Scientist: The target is a DUF3606 domain-containing protein from Acidobacteriaceae.

Its sequence is: MAQLPPHQEPLLSEPEHDGKHHHAPSHADEINPKLASDIHYWAQEFKVTGQILHEAIRVHGTSVAKVRSALEHHQVSLT

The starting minibinder is: KKSSSSSDEAKIAKILKEIYKEALEKVGDEDEAKFIADNAVVSAKYKADNVEELKEVAREAVDEILS

Co-folded model of the target and the binder:
């Protein structure tokens, strides 16, 4: 018979989820475009709009490495 | 023969405007709200099955970004 409550963790932690720059991506190597937080994070990380990120995903798939390379190649080859 | 018609584009544009307004009320900054709304609608297009669900899914997407 347990009359003592279990070891709850009453973490009086500050809210650390603002939904701005602090969301971690769902995966380090893969963008999940069905997750708004992923679209937001990677668009901000790559300094592009969501529509540009969407275009890169459509053409290159959801691999972070491939999308990063495609966006960086576009910026580097200004001709 | 595109995947989107002019009627769907008009519906999506109206949804984006509404989502922007809702995000603006939450964050108070126009540039931030525009970025959030654009990303939310982009993501919602991947998740929603049709335009009729798009607005509700985009609202959830805003909350996810801001959560």
């Amino acid at each position: 018979m347990a009359q003592l409550p279990p070891h709850q963790e009453p973490l009086l932690s500050e809210p650390e989820h603002d939904g701005k720059h602090h969301h971690a991506p769902s995966h380090a190597d893969e963008i999940n475009p069905k997750l708004a937080s992923d679209i937001h994070y990677w668009a901000q990380e790559f300094k592009v709009t969501g529509q540009i990120l969407h275009e890169a995903i459509r053409v290159h798939g959801t691999s972070v490495a491939k999308v990063r390379s495609a966006l960086e190649h576009h910026q580097v080859s200004l001709t | 023969k595109k995947s989107s018609s002019s009627s769907d584009e008009a519906k999506i544009a109206k949804i984006l405007k509404e989502i922007y307004k809702e995000a603006l009320e939450k964050v108070g900054d126009e540039d931030e709200a525009k970025f959030i709304a654009d990303n939310a609608v982009v993501s919602a297009k991947y998740k929603a099955d049709n335009v009729e669900e798009l607005k509700e899914v985009a609202r959830e997407a805003v909350d996810e970004i801001l959560s």

Colleague: All structures and binding effects here come from computed predictions of the complex, not from measurements.

Scientist: What does E9→R/K45→I do to the binder?

Colleague: It is predicted to be helpful, so this mutant becomes the template, the design that further replacements build on. Neither position holds a target contact before or after. Elsewhere, binder K47 now rests against target K34, while binder S43 loses hydrogen bonds to the backbone of target P33 and A36. These changes don't clearly explain the gain.

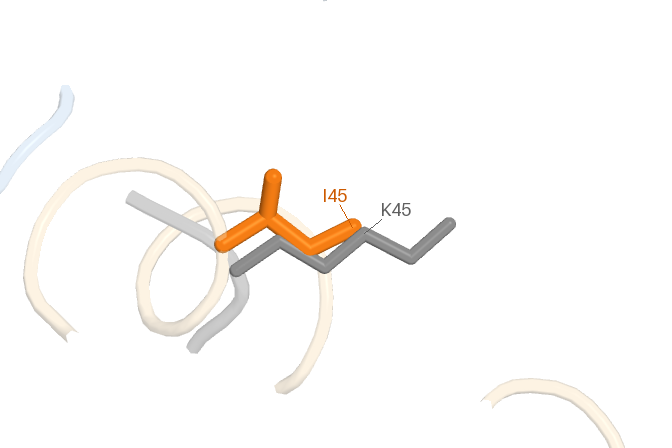
K45→I has no target residue near enough to draw; close-ups show old side chains in gray, new ones in orange and target residues in blue. Throughout, dashed lines are the polar contacts of just the one model drawn; the text counts only contacts that most of the models share.

Scientist: How about N39→Y/E64→S?

Colleague: That pair is predicted to be very harmful. In the template, binder N39 hydrogen-bonds to target H40 and the G50 backbone, and binder E64 bonds to target H23, A36 and S37. The mutant cannot be placed reliably. Tyrosine may be too bulky for the asparagine's site, but either replacement could be responsible.

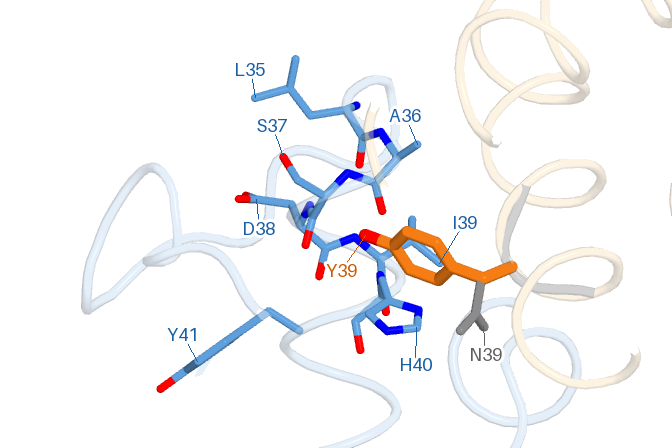
N39→Y is overlaid on the template's pose, near target A36, I39 and H40.

Scientist: And D31→S/A61→V/S67→G?

Colleague: This is also predicted to be very harmful. Binder D31 has no lasting contact, A61 grazes target A36, and binder S67 bonds through its backbone to target H23. With no trustworthy arrangement for the mutant, the cause stays open.

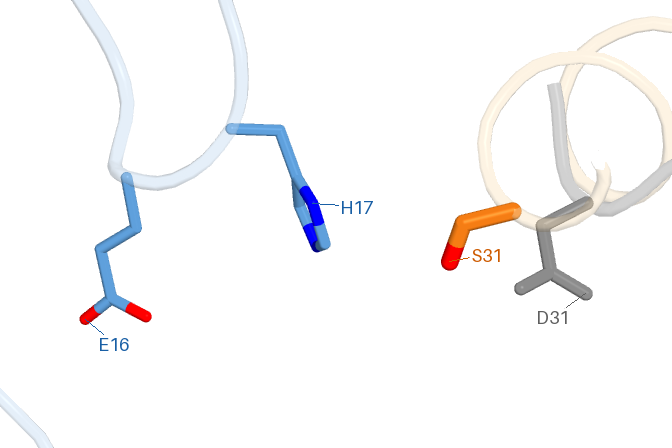
D31→S is shown with target E16 and H17.

Scientist: What happens with E32→D/L66→Y?

Colleague: The prediction is that it's harmful. Binder E32 loses its hydrogen bond to target H21, perhaps because aspartate is a carbon shorter. Binder L66 lies against that same histidine, whereas Y66 bonds to it through the backbone. The bond from binder S67 to target H23 also disappears.

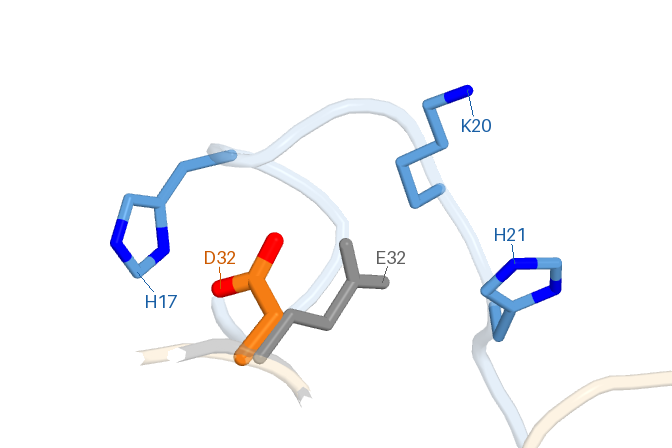
E32→D appears beside target H17, K20 and H21.

Scientist: What about E32→D/D38→H?

Colleague: This combination is predicted to be harmful too. The bond to target H21 goes again, binder H38 loses the aspartate's bonds to the backbone of target G50 and Q51, and the binder shifts. A carboxylate probably suits that backbone better, though neither replacement is tested alone.

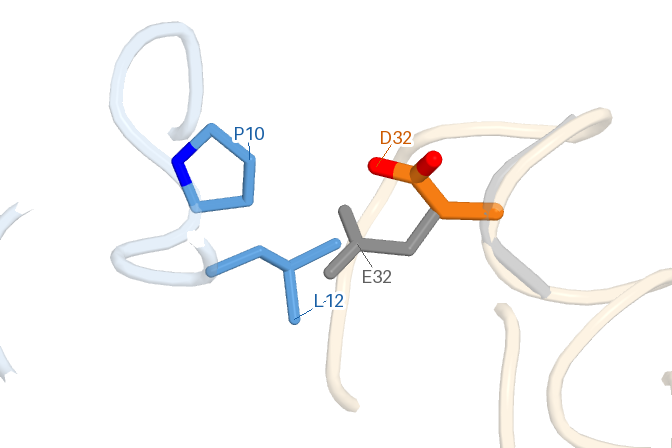
E32→D is shown near target P10 and L12, with the old binder overlaid on the new pose.

Scientist: How does D31→Y/V42→T/Y46→M fare?

Colleague: It is predicted to be severely harmful. Binder position 31 still makes no stable contact. Further along the second helix, T42 keeps target G50 and H54 but loses I39. Binder M46 keeps only its packing against target H54, giving up the tyrosine's hydrogen bond there and its contacts with P33 and K34. This patch seems to prefer a nonpolar valine and a broad ring.

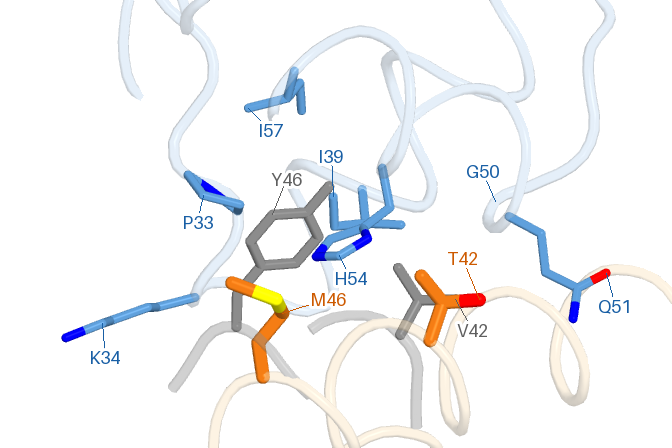
Y46→M and V42→T are shown with target P33, K34, I39, G50 and H54.

Scientist: And I36→A/E64→K?

Colleague: That is predicted to be harmless but no better, so the template stays. Binder position 36 only brushes target H40 either way. Binder K64 loses the glutamate's contacts with target A36 and S37 but keeps its backbone bond to H23. A new backbone bond from binder L66 to target H21 may compensate.

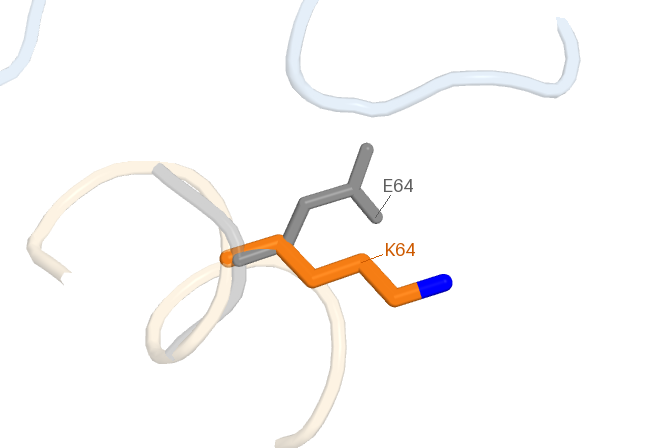
E64→K is shown with the old binder overlaid on the new pose and no target residue within drawing range.

Scientist: What comes of F35→L/D38→N?

Colleague: A harmful effect is predicted. Binder F35 lies across target H40, A43 and Q44, whereas the leucine meets target P15 as the binder moves. Binder N38 loses the bonds to target G50 and Q51. New contacts with target L11, L12 and K20 apparently don't make up for those losses.

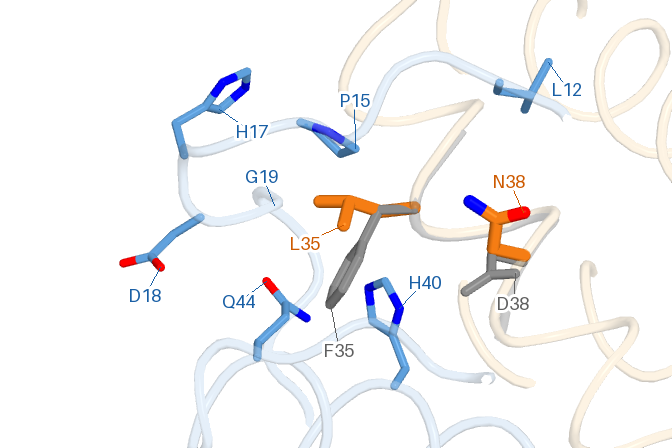
F35→L/D38→N is shown with target P15, H40 and Q44, the old binder overlaid on the new pose.

Scientist: What about D38→E/K47→A/A61→G?

Colleague: This mutant is predicted to be helpful and becomes the template. Binder E38 keeps the bond to the target Q51 backbone and now packs against G50 instead of bonding to it. Binder A47 still touches target K34, and binder G61 still skims target A36, although binder E64 loses some contact with target A36 and S37. The longer acid may fit better, but its share of the gain isn't isolated.

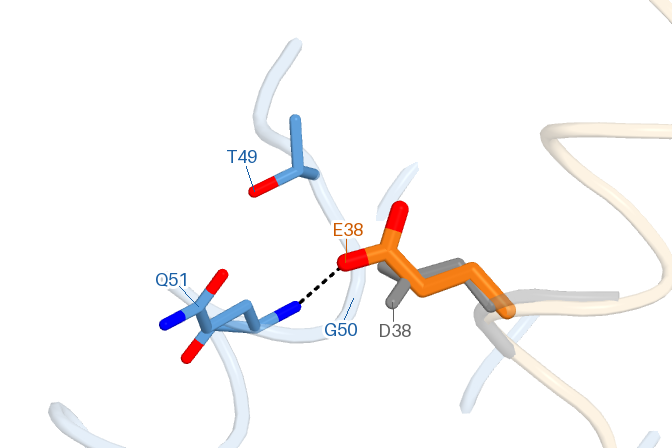
D38→E sits beside target T49, G50 and Q51.

Scientist: What does S7→E/S43→A do?

Colleague: It is predicted to be neutral and isn't kept. Binder position 7 has no steady contact, and A43 nestles against target A36 and I39 just as serine does. The hydroxyl therefore looks dispensable beside these nonpolar side chains.

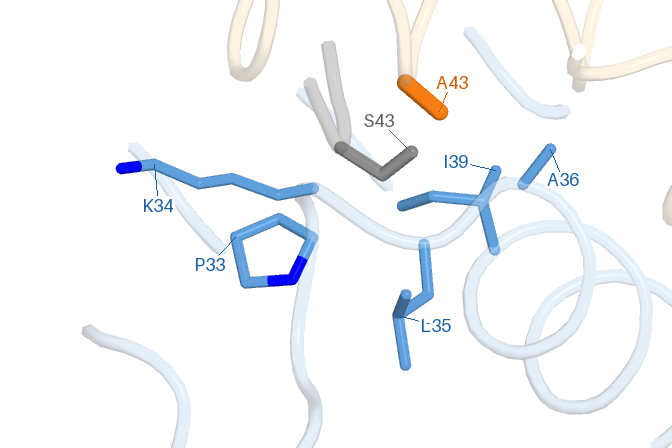
S43→A is shown among target P33, K34, L35, A36 and I39.

Scientist: And F35→L/Y46→Q/E64→D?

Colleague: Together they are predicted to be very harmful. Binder L35 only grazes target H40, losing A43 and Q44. Binder Q46 retains some packing but loses target I57 and the hydrogen bonds to H54. Binder D64 bonds to target S37 but no longer to H23 or A36. Removing both aromatic rings plausibly leaves too little surface covered.

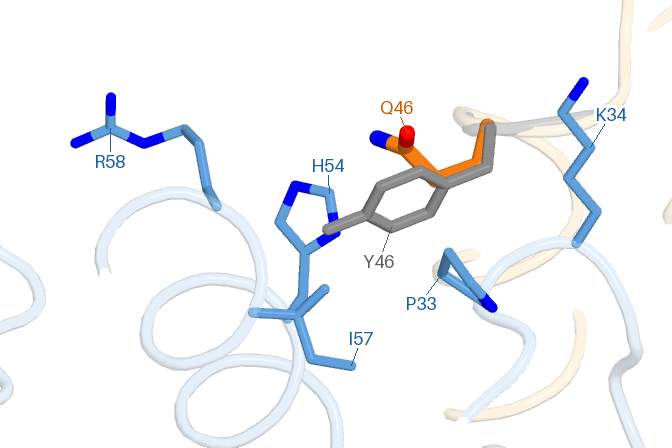
Y46→Q appears with target P33, K34, H54 and I57.

Scientist: How about Y46→H/A47→Q/E64→Q?

Colleague: That is predicted to be harmful. Binder H46 still touches target P33 and bonds to H54, but misses K34 and I57, perhaps because its ring is smaller. Binder Q47 adds a bond to the target K34 backbone, while binder Q64 loses the one to target S37.

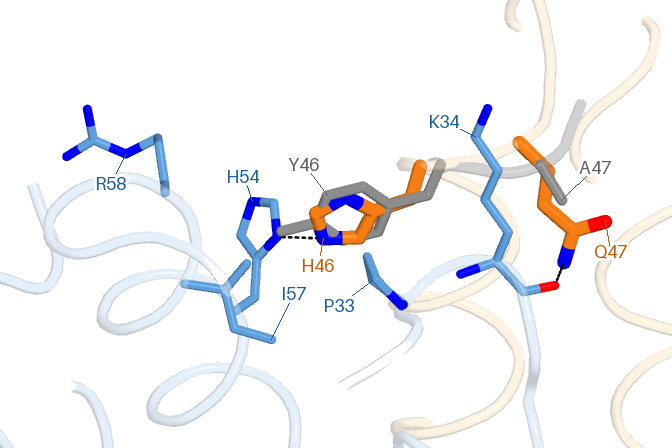
Y46→H and A47→Q are drawn with target P33, K34, H54 and I57.

Scientist: What happens with K26→L/S43→A/E56→D?

Colleague: The set is predicted to be harmless, with no gain, so the template stands. Binder positions 26 and 56 don't engage the target. Binder A43 again lies against target A36 and I39, supporting the idea that a small side chain is enough.

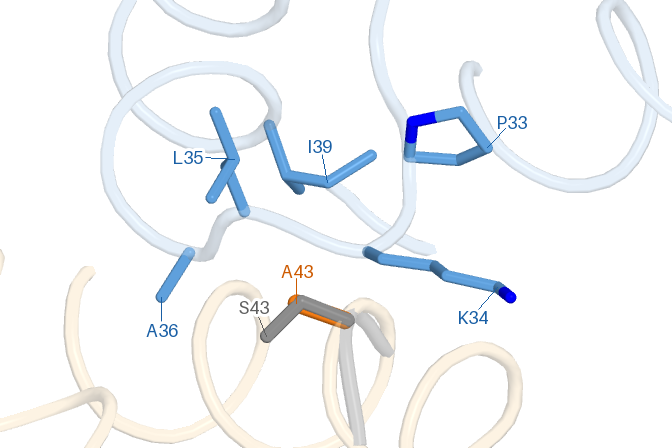
S43→A is drawn near target A36 and I39.

Scientist: And Y46→G/I65→L?

Colleague: This one is predicted to be harmful. Without a side chain, binder G46 merely brushes target K34, and binder V42 and S43 both lose target I39. Binder L65 keeps target A36 and H40 and adds S37 and a backbone bond to H23, which apparently cannot offset the missing ring.

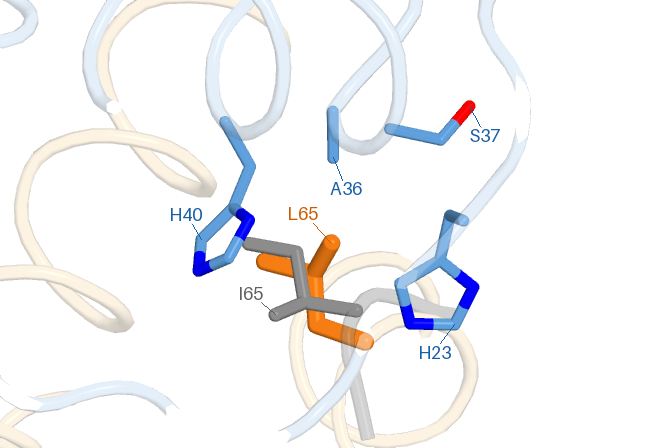
I65→L is shown with target H23, A36, S37 and H40.

Scientist: How does N39→S/E64→L/S67→H fare?

Colleague: The predicted effect is harmful. Binder S39 still touches target I39 and H40 but lacks the bonds to H40 and G50, probably for want of reach. Binder L64 loses the bonds to target A36 and S37, and binder H67 hardly meets target H23. With hydrogen bonds lost at all three sites, none can be singled out.

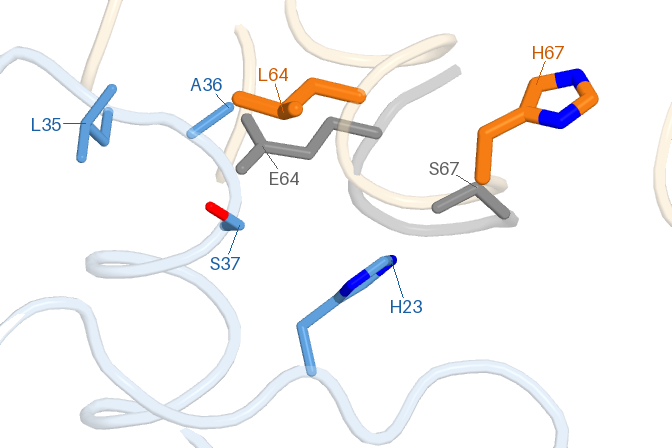
E64→L and S67→H appear with target H23, A36 and S37.

Scientist: What about E25→K/K26→L?

Colleague: It is predicted to be neutral, leaving the template unchanged. Both positions lie on the binder's first helix, without stable target contacts before or after. A new backbone bond from binder I65 to target H23 brings no evident benefit.

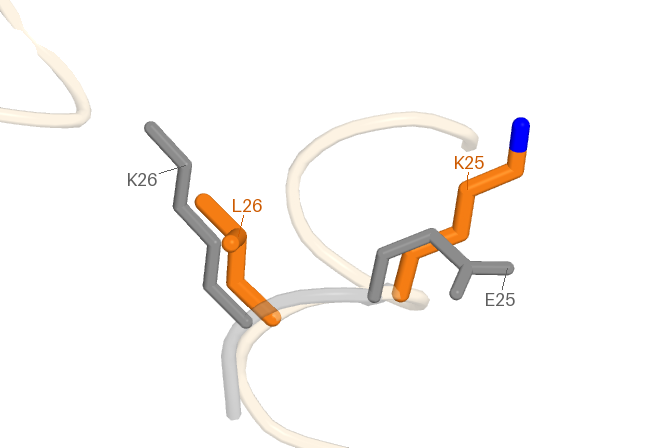
E25→K/K26→L is shown with no target residue close enough to draw.

Scientist: Which design is best overall?

Colleague: The one carrying E9→R/D38→E/K45→I/K47→A/A61→G, which has a confidently modelled interface and is predicted to bind better than the start.

Its sequence is: KKSSSSSDRAKIAKILKEIYKEALEKVGDEDEAKFIAENAVVSAIYAADNVEELKEVAREGVDEILS

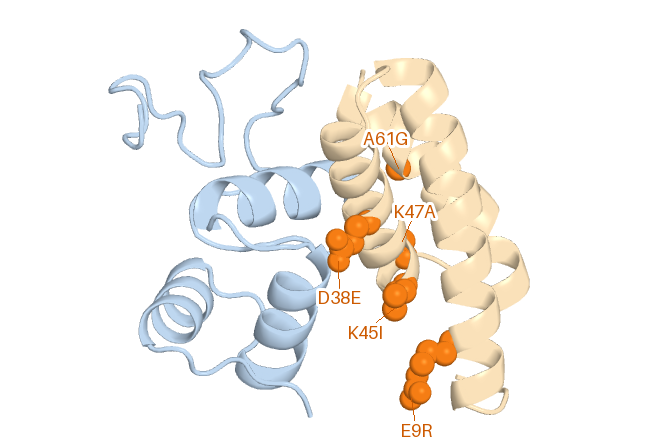
The whole final complex shows the target in pale blue, the binder in pale orange and side chains that differ from the start as orange spheres.

Scientist: So what does this target want from a binder?

Colleague: The predictions favor an interface carried by the binder's second helix, though grouped replacements make each preference an inference. They favor aromatic F35 against target H40, A43 and Q44, and a tyrosine at binder position 46 spanning target P33, K34, H54 and I57. Between those rings, the binder does best with an acid at 38 for the target backbone around Q51, a hydrogen-bonding asparagine at 39, a nonpolar valine at 42, and a small serine or alanine at 43.

Near the binder's end, E64, I65 and S67 engage target H23, A36, S37 and H40, although lysine at binder position 64 is tolerated in one pairing. The predictions disfavor mutants that shrink or remove either ring, drop the acid at 38, replace N39 or shorten E32, even when new contacts appear elsewhere.